Changing a nanobody against a Tdi1 domain protein, step by step

The target was the T6SS immunity protein Tdi1 C-terminal domain-containing protein from Saccharopolyspora.

Target sequence: MFEQFLDAYRLTATDGGQEVLDSVHPVLAPLFSQLGGSTFDDGLYRVHTPASAAVIDGFVVDAFPELDGRVACFGFDWLGQQWAIDTGSGSPGDPHVLLINPNTAEVSPFPIAFSRFHDEVFVDIKDLGERHLGEWAAEYPGQLPLAFDECVGNRIPIFAGGADSFENMSKQDVRVLWGTHSQILAQLR

Starting nanobody, numbered sequentially along the chain: QVKLEESGGGSVQTGGSLRLTCAASGRTDDVVQMGWFRQAPGKEREFVSGILRKGRFTGYADSVKGRFTISRDNAKNTVDLQMNSLKPEDTAIYYCAARERFIWLPTADAYDYWGQGTQVTVSS

Every structure and every effect on binding described here was predicted by computer, not measured.

When V32Y and R53P were introduced into the starting nanobody, predicted binding improved. In CDR2, R53 had formed a salt bridge with target D127 and a backbone hydrogen bond to D124, but had also sat near the like charge of target R131. Proline kept only the packing against target L128, while in CDR1, Y32 lost valine's contact with that leucine. Elsewhere, binder L52 gained packing on target I125. Relief of charge repulsion may have helped, though neither change was tested alone. The variant became the current lead.

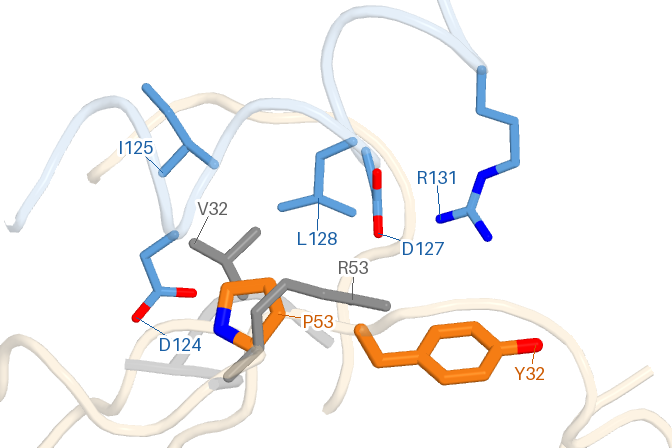
R53P and V32Y, with old side chains gray, new ones orange, and target residues D124, I125, D127, L128 and R131 blue. Here and below, any dashes link polar atoms that lie close in one sampled model; a bond that most other predictions lack is treated as absent in the text.

With Y32R and L105E, the nanobody was predicted to grip the target far worse, and it could not be placed reliably. Y32 had made no stable contact, and L105 in CDR3 had only grazed target E106 and S108. Arginine near target R131 or glutamate near target E106 might have introduced repulsion. Both changes were dropped.

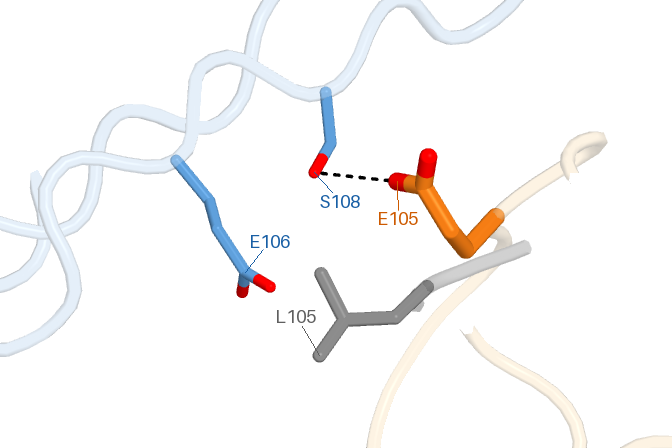
L105E beside target E106 and S108.

The variant carrying L105P and P106E was a better predicted binder than the current lead. Neither new residue touched the target consistently, and the old pair had offered little more. In CDR1, V31 took over packing against target R131 from binder D30, which also lost its salt bridge there. These contacts did not clearly explain the gain. Both changes were carried forward.

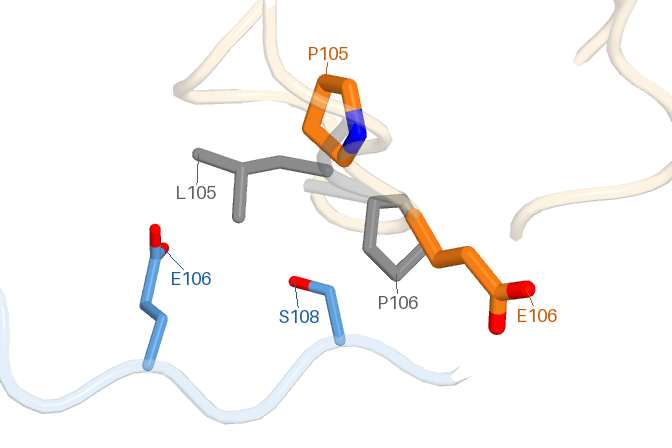
L105P and P106E with target E106 and S108.

The model indicated that G55Y with F57Y greatly weakened the interface, leaving no dependable bound arrangement. The backbone of G55 had hydrogen-bonded to target D124, and F57 had rested on target F110, P111, I112 and V121. Glycine allows tight turns that a bulky residue may disrupt, and a tyrosine hydroxyl may suit a nonpolar patch poorly. Either could have been responsible, and the lead stayed unchanged.

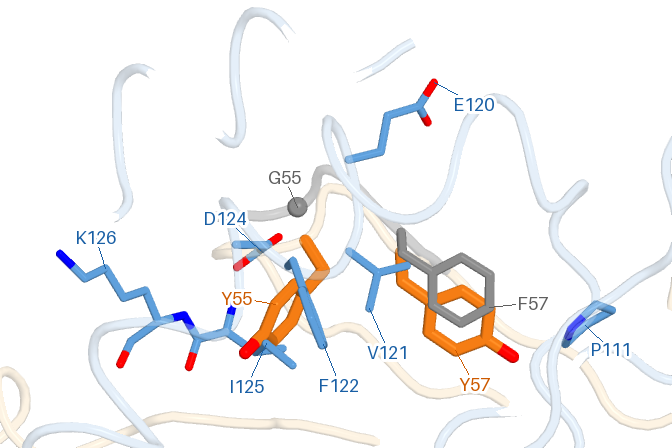
F57Y and G55Y, overlaid on the earlier design's pose, near target P111, V121, D124 and I125.

When P53S was introduced into the current lead, predicted binding declined. Serine hydrogen-bonded to target D124 but gave up proline's packing against target L128. Binder V31 also lost contacts with target D127, L128 and R131, although binder D30 regained its salt bridge. This single change suggested that proline's nonpolar ring, or its rigidity, was worth more than added hydrogen bonds. Proline stayed.

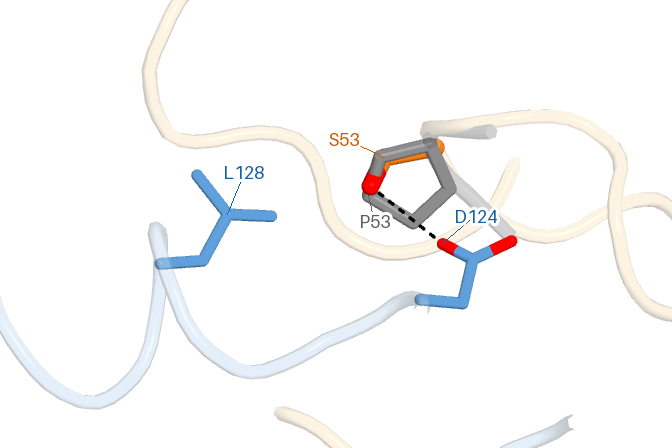
P53S with target D124 and L128.

With Y32E and L52R, the modelled grip was far worse, and no trustworthy placement emerged. Y32 had only brushed target L128 and R131, whereas L52 had nestled against target V121, D124 and I125. Arginine might seem a natural partner for that aspartate, but burying a charge against the neighbouring hydrophobic side chains could be costly. The glutamate's share was unknown, and the pair was discarded.

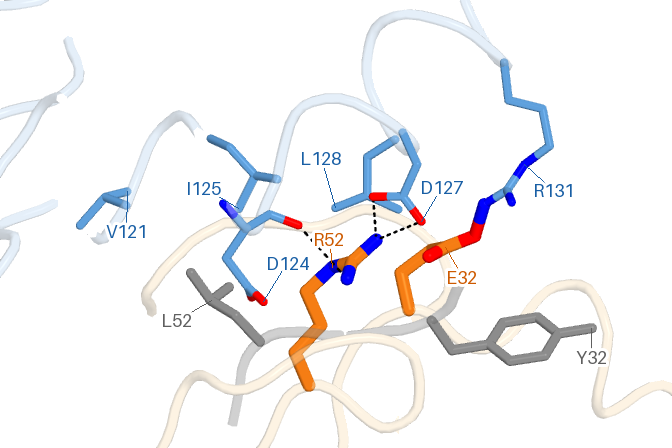
L52R and Y32E among target V121, D124, I125, L128 and R131.

The E100D and R101L variant was a worse predicted binder than the current lead. At position 100, either acid only skimmed target L128 and R131. L101 preserved arginine's packing on target H132 but could not replace its salt bridge with target E135, and binder R56 lost contact with target E120. The lost charge pair was one possible cause, but this step could not separate the changes. Neither was kept.

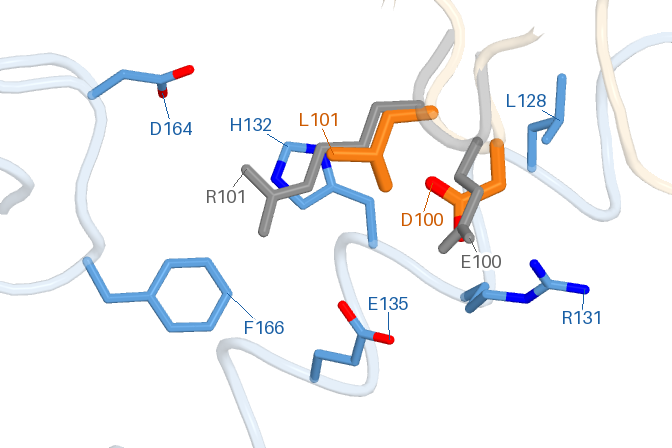
R101L and E100D with target L128, R131, H132 and E135.

According to the model, Y32V with F57L weakened the interface. Restoring valine restored its packing on target L128, although neighbouring binder V31 lost contacts with target D127, L128 and R131. L57 still met target F110, P111 and I112 but no longer reached V121. The larger phenylalanine ring may have spanned this patch better, though the reversion could also have contributed. The lead kept Y32 and F57.

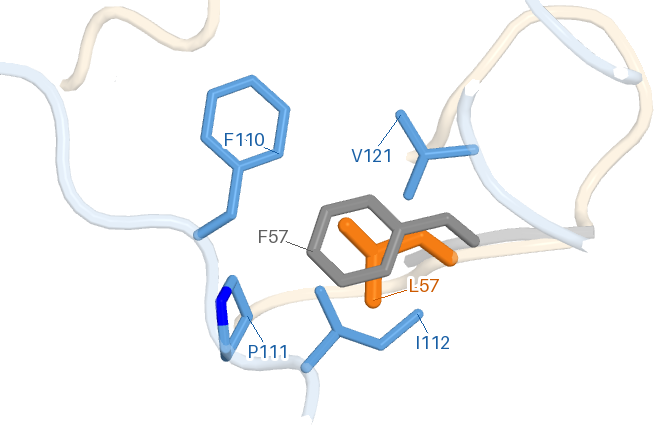
F57L with target F110, P111, I112 and V121.

When L52K and I103M were introduced together, predicted binding fell sharply, and the nanobody had no reliable position on the target. I103 had only lightly touched target Q81 and L99. Lysine, like arginine earlier, put a positive charge where L52 had packed against target V121 and I125. That parallel cast suspicion on L52K, although both charged replacements had come with a second change. The variant was set aside.

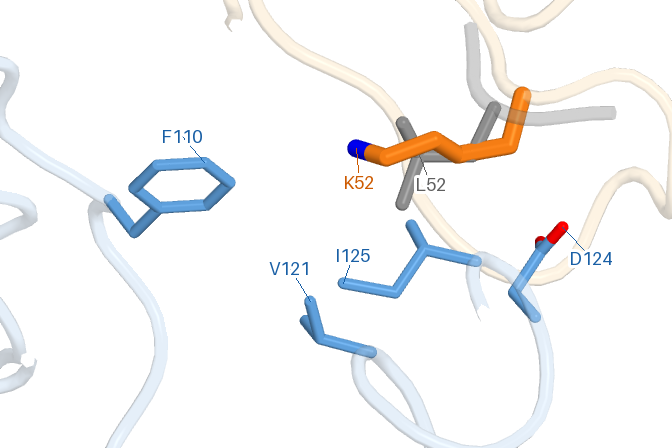
L52K, overlaid on the earlier design's pose, with target F110, V121, D124 and I125.

With L52I alone, the nanobody was expected to hold the target less well. Isoleucine met the same target residues as leucine, V121, D124 and I125, while binder V31 lost its packing on target R131. The local contacts therefore did not explain the decline. Isoleucine branches closer to the backbone, so shape may have mattered as well as hydrophobicity. Leucine was retained.

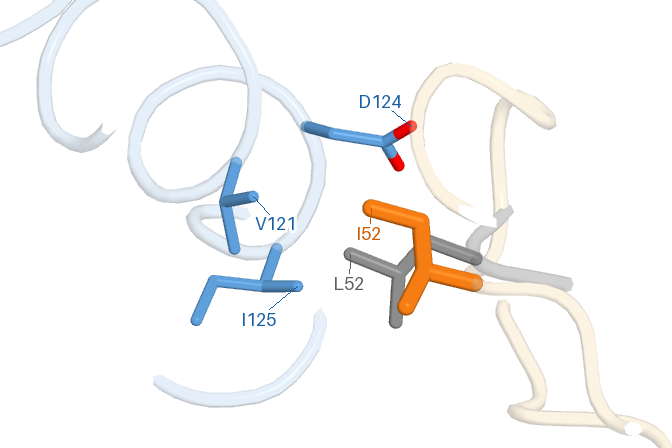
L52I beside target V121, D124 and I125.

The variant combining V31I and F102A was computed to be a worse binder than the current lead. F102 had covered a broad hydrophobic surface formed by target W83, L99, F110, I125 and L128, of which alanine reached only I125 and L128. I31 kept valine's contact with target D127 but lost those with L128 and R131. Reduced packing at either position could have accounted for the result, and both changes were rejected.

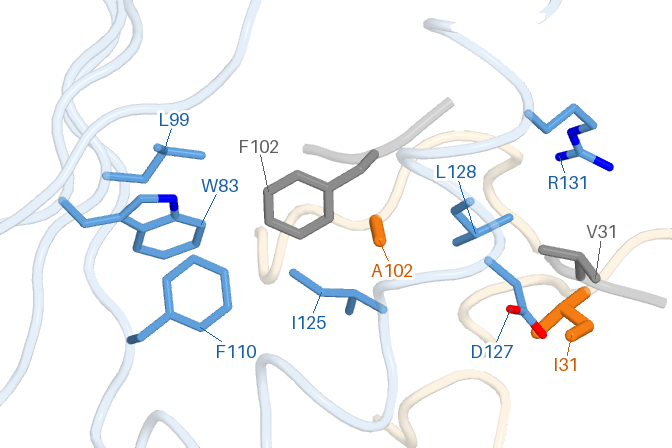
F102A and V31I with target W83, L99, F110, I125, D127, L128 and R131.

In the model, R101T left the strength of the interface about the same. Threonine lost both the packing on target H132 and the salt bridge with target E135. Meanwhile CDR1 rearranged its contacts, with D29 and D30 engaging target R131 as V31 lost contacts. The E135 salt bridge thus appeared dispensable, making its loss alone a doubtful explanation for the earlier E100D and R101L result. With no clear gain, the lead kept R101.

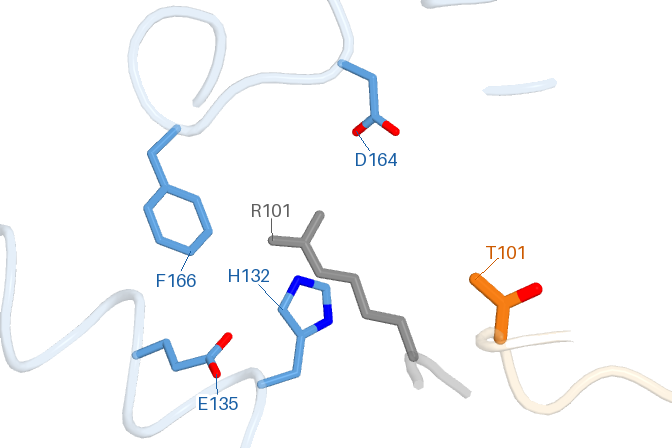
R101T with target H132, E135, D164 and F166.

When I103M was introduced by itself, predicted binding improved. Where isoleucine had only grazed target Q81 and L99, methionine packed against L99, E106 and S108 on the target's strands. Its longer, flexible side chain probably reached this surface more easily. Binder D29 and D30 again engaged target R131 as V31 lost contacts. This variant became the current lead, and it pointed more firmly to lysine as the problem in the L52K and I103M pair.

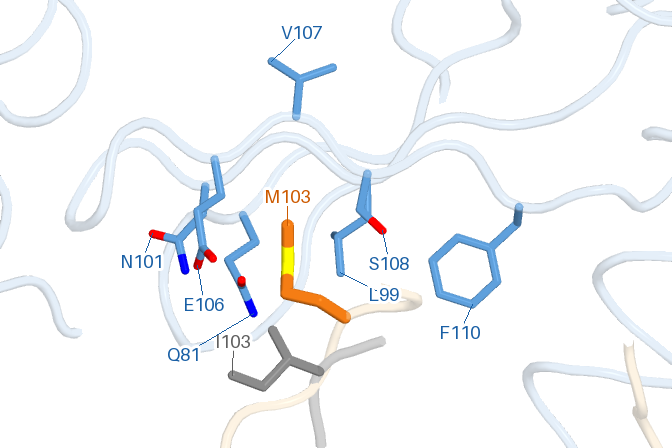
I103M among target Q81, L99, E106 and S108.

With G55L and R56Y, the predicted grip was far worse, and the bound arrangement became uncertain. Both original residues had hydrogen-bonded through their backbones to target D124, and R56 had also packed on target V123 and D124 and hydrogen-bonded to target Q4. Both bulky replacements of G55 had now accompanied a large loss, suggesting that this turn needed glycine, though neither was tested alone. The changes were dropped.

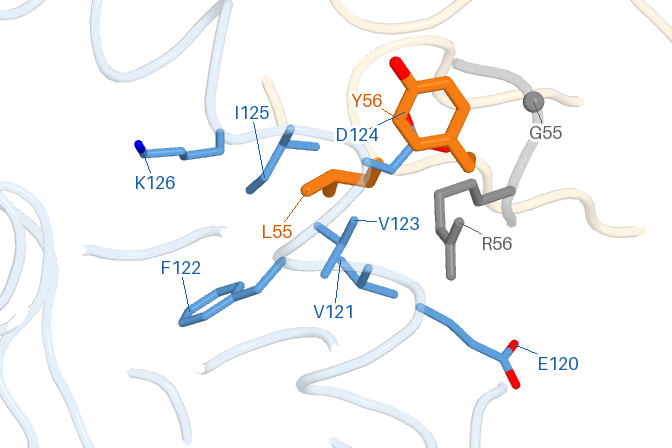
R56Y and G55L, overlaid on the earlier design's pose, near target E120, V123 and D124.

The model indicated that R99I with F102L strengthened the interface. I99 made no lasting target contact, but binder R101 took over the salt bridge that R99 had formed with target E106. L102 kept the packing on target L99 and I125 while giving up W83 and F110. An aromatic ring was evidently not essential here, and leucine, unlike alanine, still reached target L99. The contacts did not readily explain the gain, and neither change could take sole credit. Both were kept.

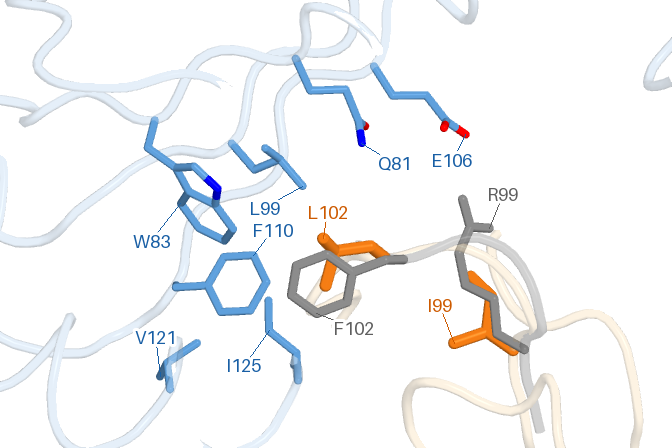
F102L and R99I with target W83, L99, E106, F110 and I125.

That step produced the best design overall, predicted to bind far better than the start, with a confidently modelled interface. It carried V32Y, R53P, R99I, F102L, I103M, L105P and P106E.

Final sequence: QVKLEESGGGSVQTGGSLRLTCAASGRTDDVYQMGWFRQAPGKEREFVSGILPKGRFTGYADSVKGRFTISRDNAKNTVDLQMNSLKPEDTAIYYCAAIERLMWPETADAYDYWGQGTQVTVSS

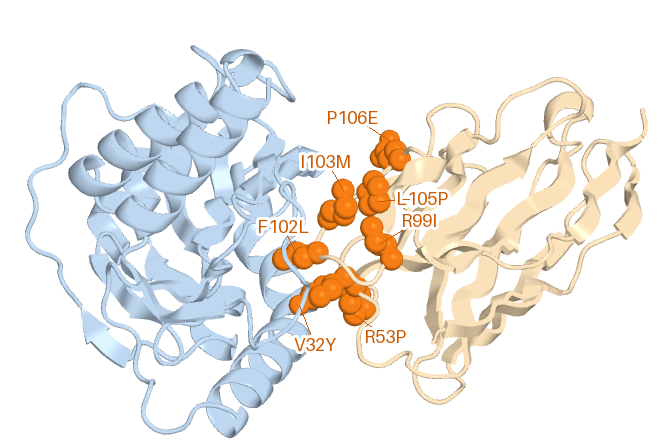
The whole final complex, with the target pale blue, the binder pale orange, and side chains that differ from the start as orange spheres.

The predictions favored a binder anchored by CDR2 on the target's helical stretch from V121 to L128. Binder K54, G55 and R56 offered backbone hydrogen bonds to target D124, and K54 paired with target D127. Around them, the preferred side chains were nonpolar: leucine at 52 against target V121, proline at 53 against target L128, and phenylalanine at 57 across target P111, I112 and V121. In CDR1, D29 and D30 held target R131, and Y32 ultimately packed on target I125 and L128.

In CDR3, the predictions favored hydrophobic side chains long enough to reach the target's strands: leucine at 102 for target L99, methionine at 103 for target E106 and S108, and the unchanged W104 for target F110. A binder arginine paired with target E106, while positions 105 and 106 needed no direct contact. The changes to avoid, on single-change evidence, were isoleucine at 52 and serine at 53. Paired changes also argued, less directly, against positive charge at 52, bulk at 55, charge at 32, replacing F57, and shrinking 102 to alanine.